Side chains at the interface between a minibinder and an EAL domain protein

The target is an EAL domain-containing protein from Photobacterium, or possibly one domain of it. Its binding site spans loops and helices, mixing aliphatic and aromatic side chains with charged ones.

Target sequence: MHLKGIFLMYIDKELLLSAITGGKIKPYLQPIVNHDIEIKGFEVLSRWERHNSIILPYDFICLLKENNALLERWTLSIIEQLIMFFISNGKCNIDLHINIYSKSFSENIIERILFLNEYVNVVVEILEDDFIEDEEDFKYKLMNMRSYGIQFAIDDFGCGFNNTDRLSKYKFDILKIDRKFILSIENNLFKYNLIKNIISLSDDVDLKIIAEGVESVEQFKILNILGVKCFQGFLFYKAMPLNETKELIW

The starting design is a helical minibinder of 87 residues: SQAEFDRLKNEALAALNAYERAGGSLAAGATGPNSFTEGEVADLQRDAEGALQRLMDFSVEQQSELEEEIAQVLLDRHQKFVRERAQ

All structures and changes in binding described here are computed, not measured. Each trial makes one or two replacements in the template, meaning the best design so far, and is judged against it.

Trial 1 changes Glu69 to Tyr and Arg77 to His in the binder's third helix. Glu69 forms a salt bridge with target Lys221, while Arg77 lies against target Asp36 and Glu38 and hydrogen-bonds to the Ile37 backbone. The prediction is a far worse binder, with no reliable bound structure. Losing either polar link could be responsible.

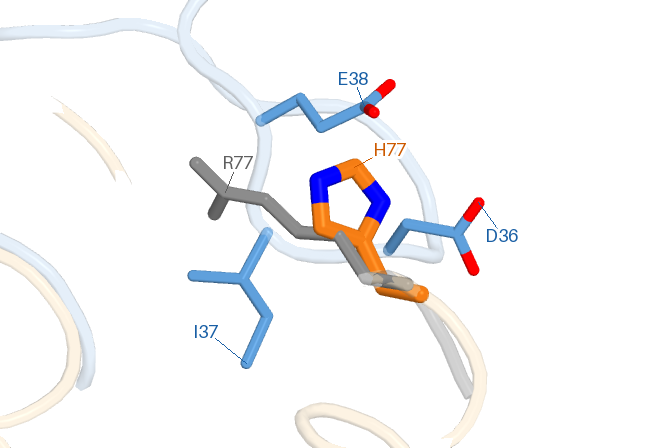
Arg77 to His, overlaid on the template's pose near target Asp36, Ile37 and Glu38, with the old side chain gray, the new one orange and target residues blue. In every panel, a dashed line is a polar contact in that particular model; some don't hold up in repeat predictions, and the text doesn't count them.

Trial 2 changes Leu13 to His in the first helix, where the leucine rests against target Ile37. Of the two designs, the template is predicted to bind far better. The variant cannot be placed with confidence, perhaps because a polar ring suits this greasy spot poorly.

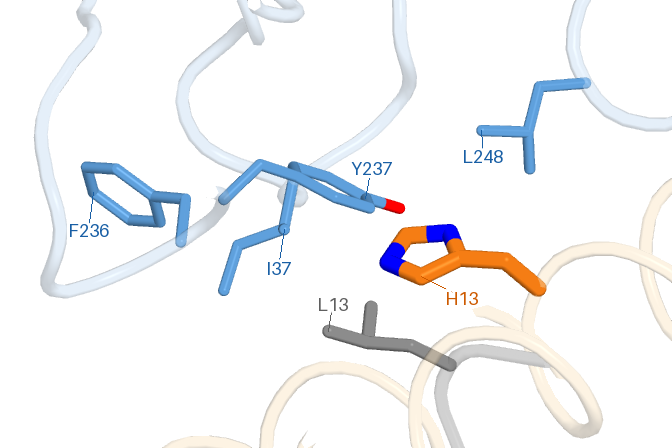
Leu13 to His, with target Ile37, Phe236, Tyr237 and Leu248.

Trial 3 changes Arg21 to Leu in the first helix and Glu65 to Lys in the third. Arg21 leans on target Trp250 and hydrogen-bonds to its backbone, while Glu65 only grazes target Lys221. With this pair, the modelled association deteriorates sharply, leaving the complex uncertain. Leucine's side chain cannot make that bond, and lysine may repel Lys221, but their effects cannot be separated.

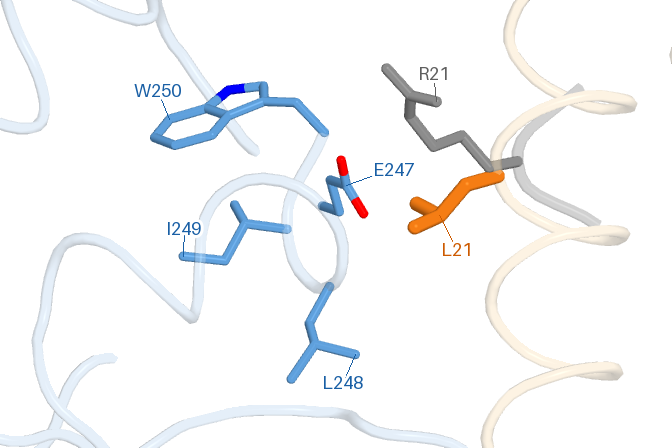
Arg21 to Leu, with target Glu247, Leu248, Ile249 and Trp250.

Trial 4 changes Val73 to Phe in the third helix, where the valine meets target Asp36 and Ile37. The replacement is predicted to reduce affinity greatly. No dependable pose emerges, and the ring may simply be too large for the space beside this loop.

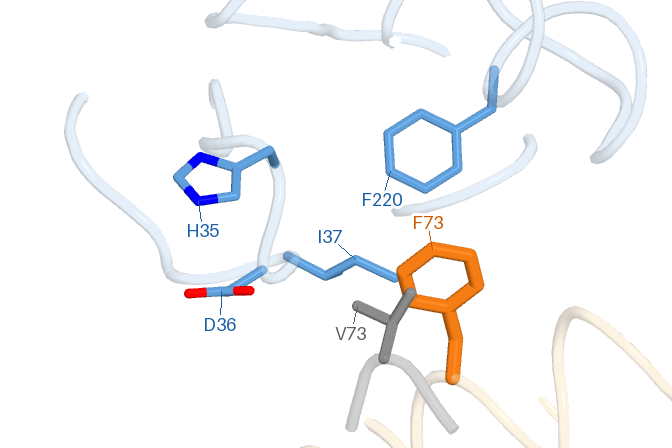
Val73 to Phe, with target His35, Asp36, Ile37 and Phe220.

Trial 5 changes Ile70 to Phe, one turn away, where the isoleucine touches target Ile37, Val217 and Phe220. The prediction is a far better binder, which becomes the template. Phe70 keeps those partners and reaches target Leu235, suggesting that it fills the hydrophobic patch more completely. Elsewhere, binder Phe5 meets target Val217, while binder Leu13 and Leu66 lose touch with Ile37 and Val217, respectively.

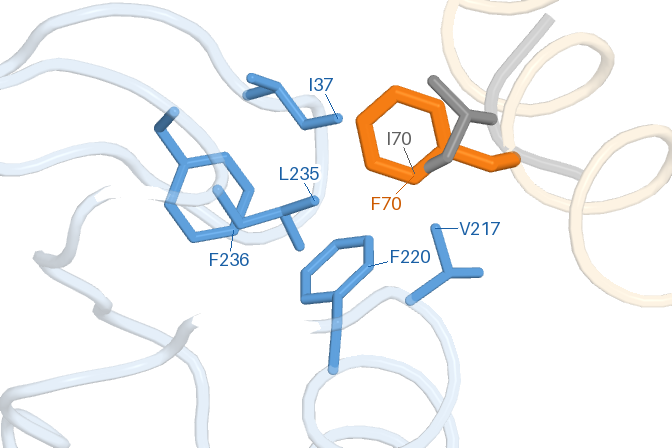
Ile70 to Phe, with target Ile37, Val217, Phe220, Leu235 and Phe236.

Trial 6 changes Lys9 to Asn in the first helix, where the lysine hydrogen-bonds to the backbone of target Leu235. Neither design is predicted to bind appreciably better, so the template stays. Asn9 makes the same bond, which suggests that a positive charge is not required here.

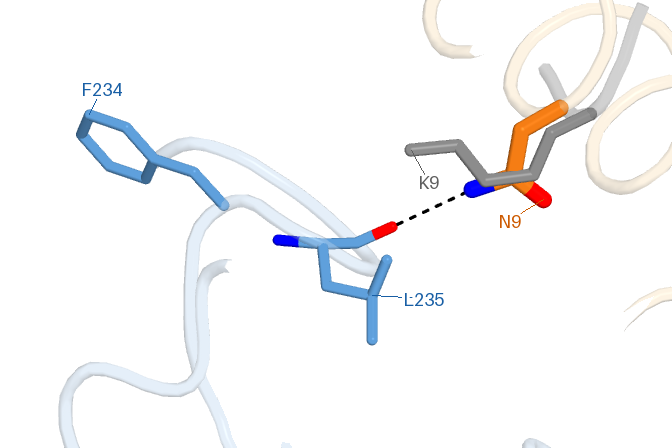
Lys9 to Asn, with target Phe234 and Leu235.

Trial 7 changes Ser25 to Leu, at a first-helix position with no lasting target contact. With leucine, the modelled association improves greatly, and the variant becomes the template. Leu25 only brushes target Trp250, too little to explain the gain. Leucine's greater helix propensity may contribute.

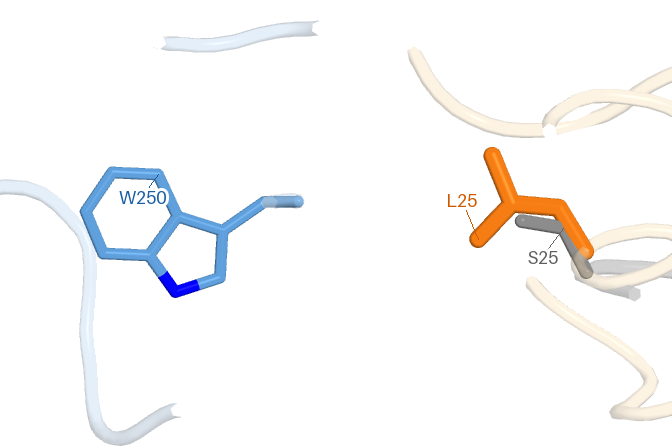
Ser25 to Leu, with target Trp250.

Trial 8 changes Arg21 to Lys and, in the third helix, Lys80 to Leu. Arg21 now lies against target Glu247 and Trp250, still bonding to the latter's backbone, while Lys80 skims target Asp36. The pair is predicted to lower affinity sharply. Yet Lys21 keeps both Trp250 interactions and forms a salt bridge with Glu247, while Leu80 has no steady partner. These contacts do not readily explain the loss, and either replacement could be responsible.

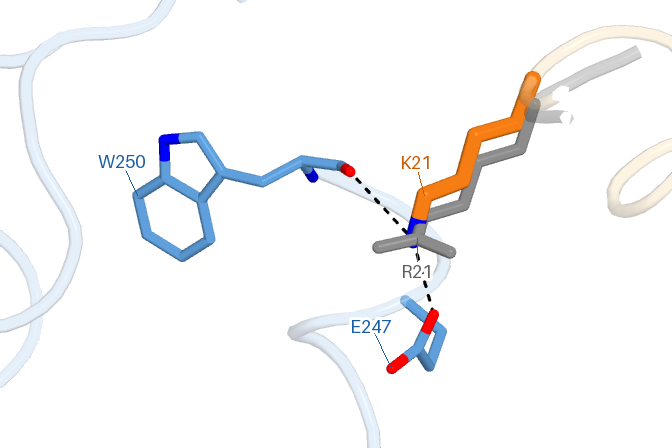
Arg21 to Lys, with target Glu247 and Trp250.

Trial 9 changes Glu69 to Lys, at the salt bridge with target Lys221. The computed result is a much worse binder. Lys69 makes no persistent target contact, and the likely cost is trading an attraction for two like charges.

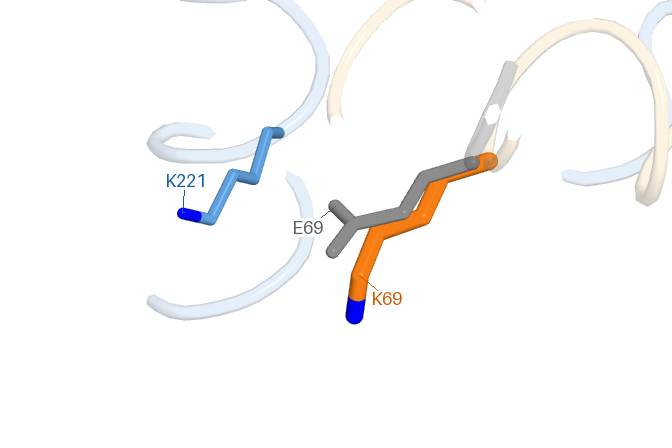
Glu69 to Lys, with target Lys221.

Trial 10 changes Lys9 to Glu and, in the third helix, Leu66 to Met. Lys9 bonds to the target's Leu235 backbone, and Leu66 now touches target Glu218 and Lys221. Of the two designs, the template is by far the better predicted binder. The variant has no trustworthy pose. Unlike lysine or asparagine, a charged glutamate side chain cannot donate a hydrogen bond, though the methionine may also matter.

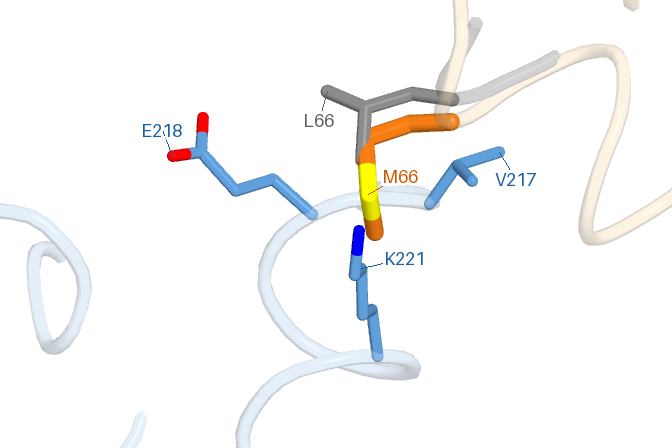
Leu66 to Met, overlaid on the template's pose near target Val217, Glu218 and Lys221.

Trial 11 changes Glu49 to Asp, at a second-helix position that does not engage the target. The modelled association seems to hold, and the template stays. Asp49 also lacks a target partner, so shortening the acid probably matters little.

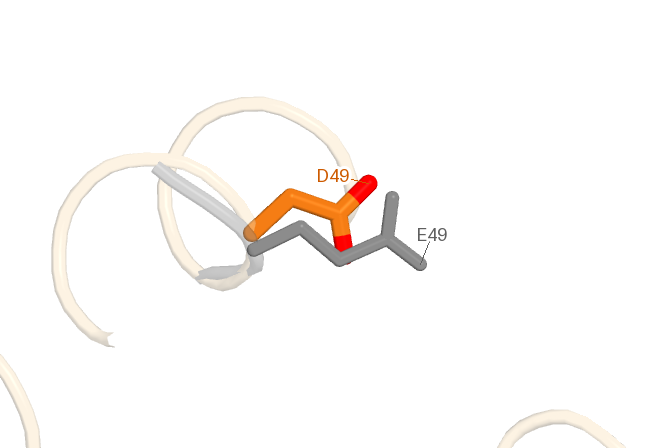
Glu49 to Asp, with no target residue near enough to draw.

Trial 12 changes Phe70 to Met, where the ring contacts target Ile37, Val217, Phe220 and Leu235. The replacement is predicted to reduce affinity, so Phe70 stays. Met70 keeps most of these partners but exchanges Phe220 for Phe236. A broad, rigid ring seems to suit this patch better than either methionine or isoleucine.

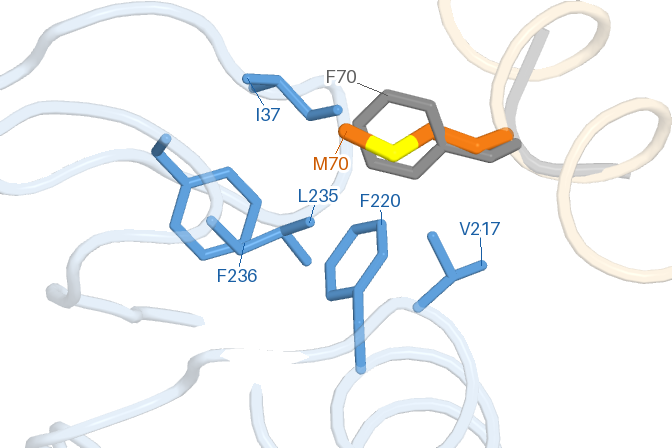
Phe70 to Met, with target Ile37, Val217, Phe220, Leu235 and Phe236.

Trial 13 changes Glu11 to Asp, at a first-helix position without a regular target partner. The prediction is a roughly neutral change, and it is not kept. Asp11 likewise stays out of the interface and preserves the charge, which probably explains the indifference.

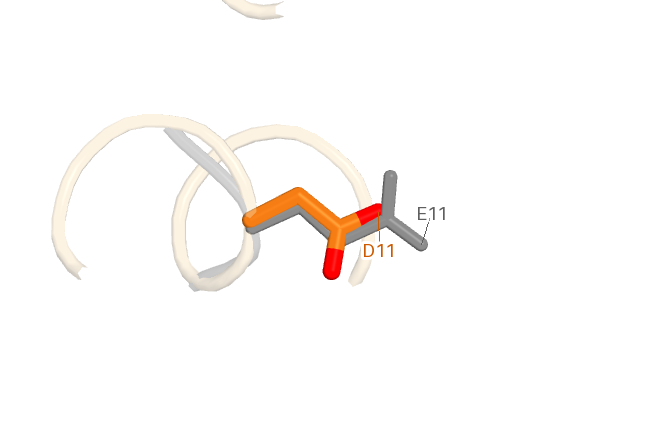
Glu11 to Asp, with no target residue close enough to show.

Trial 14 changes Leu25 to Phe and Leu66 to Pro. Leu25 grazes target Trp250, and Leu66 rests on target Glu218 and Lys221. Neither design has a clear predicted advantage, so the template stays. Phe25 settles against Trp250, Pro66 touches target Val217 and Glu218, and binder Glu65 gains a salt bridge with Lys221. These contacts might offset proline's usual cost in a helix, or both replacements may be neutral.

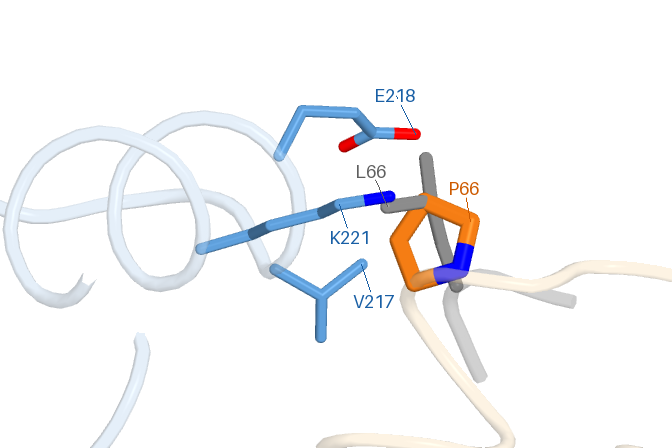
Leu66 to Pro, with target Val217, Glu218 and Lys221.

Trial 15 changes Phe58 to Trp in the second helix and Glu67 to Leu in the third. Phe58 has no stable target contact, and Glu67 only skims target Val217. With both, the modelled association improves, and the variant becomes the template. The new residues touch the target no more than the old, but binder Phe5 gains contact with target Leu235, and binder Leu13 with target Tyr237. The helices may have settled differently, though neither replacement can be credited alone.

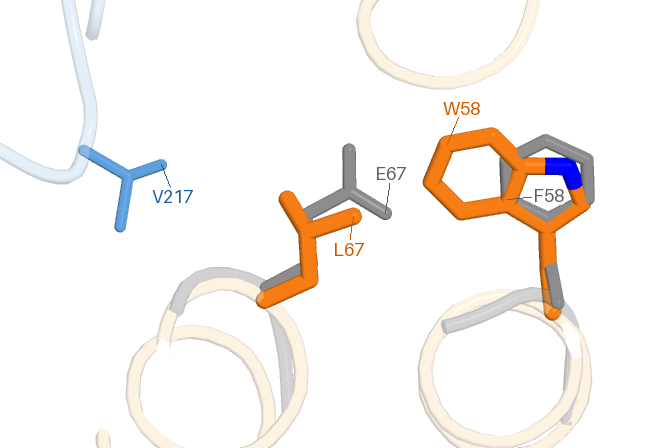
Glu67 to Leu and Phe58 to Trp, with target Val217.

Trial 16 changes Leu13 to Met, where the leucine now sits against target Tyr237. Predicted affinity is about the same, and Leu13 stays. Met13 reaches target Ile37 and Phe236 as well as Tyr237, while binder Phe5 loses target Leu235. Taken with the histidine result, this suggests that hydrophobic character matters more here than exact shape.

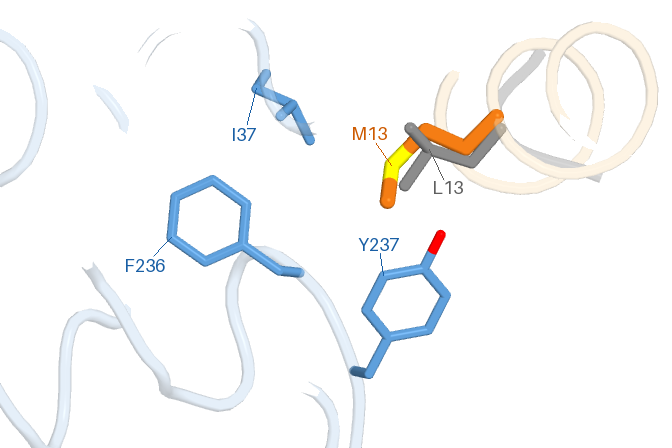
Leu13 to Met, with target Ile37, Phe236 and Tyr237.

The best design overall comes from trial 15 and carries Ser25 to Leu, Phe58 to Trp, Glu67 to Leu and Ile70 to Phe. It is predicted to bind far better than the start, with a confidently modelled interface.

Its sequence is: SQAEFDRLKNEALAALNAYERAGGLLAAGATGPNSFTEGEVADLQRDAEGALQRLMDWSVEQQSELLEEFAQVLLDRHQKFVRERAQ

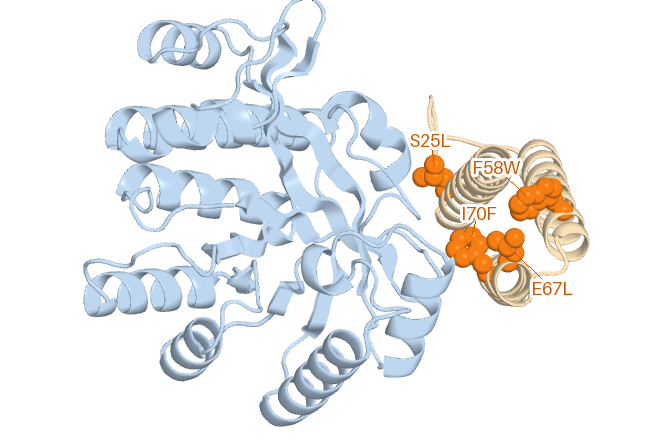
The whole final complex, with the target pale blue, the binder pale orange and side chains that differ from the start as orange spheres.

Against this target, the predictions favor a hydrophobic center presented by the binder's first and third helices. Position 70 does best with an aromatic ring against target Ile37, Val217, Phe220 and Leu235, with binder Phe5 and Leu74 covering the same patch. Position 13 accepts leucine or methionine, and position 73 prefers compact valine. Leu25 and the Trp58 and Leu67 pair are also favored, for reasons their direct contacts leave unclear.

Around that center, the favored design keeps its polar links: a hydrogen-bond donor at position 9 for the target's Leu235 backbone, Asn17 for target Tyr237, an acid at 69 for target Lys221, and arginines at 21 and 77 for the target's Trp250 and Ile37 backbones. Asn17 is never varied, and neither arginine is replaced alone. The predictions argue against a polar ring at 13, a bulky ring at 73 and a positive charge at 69.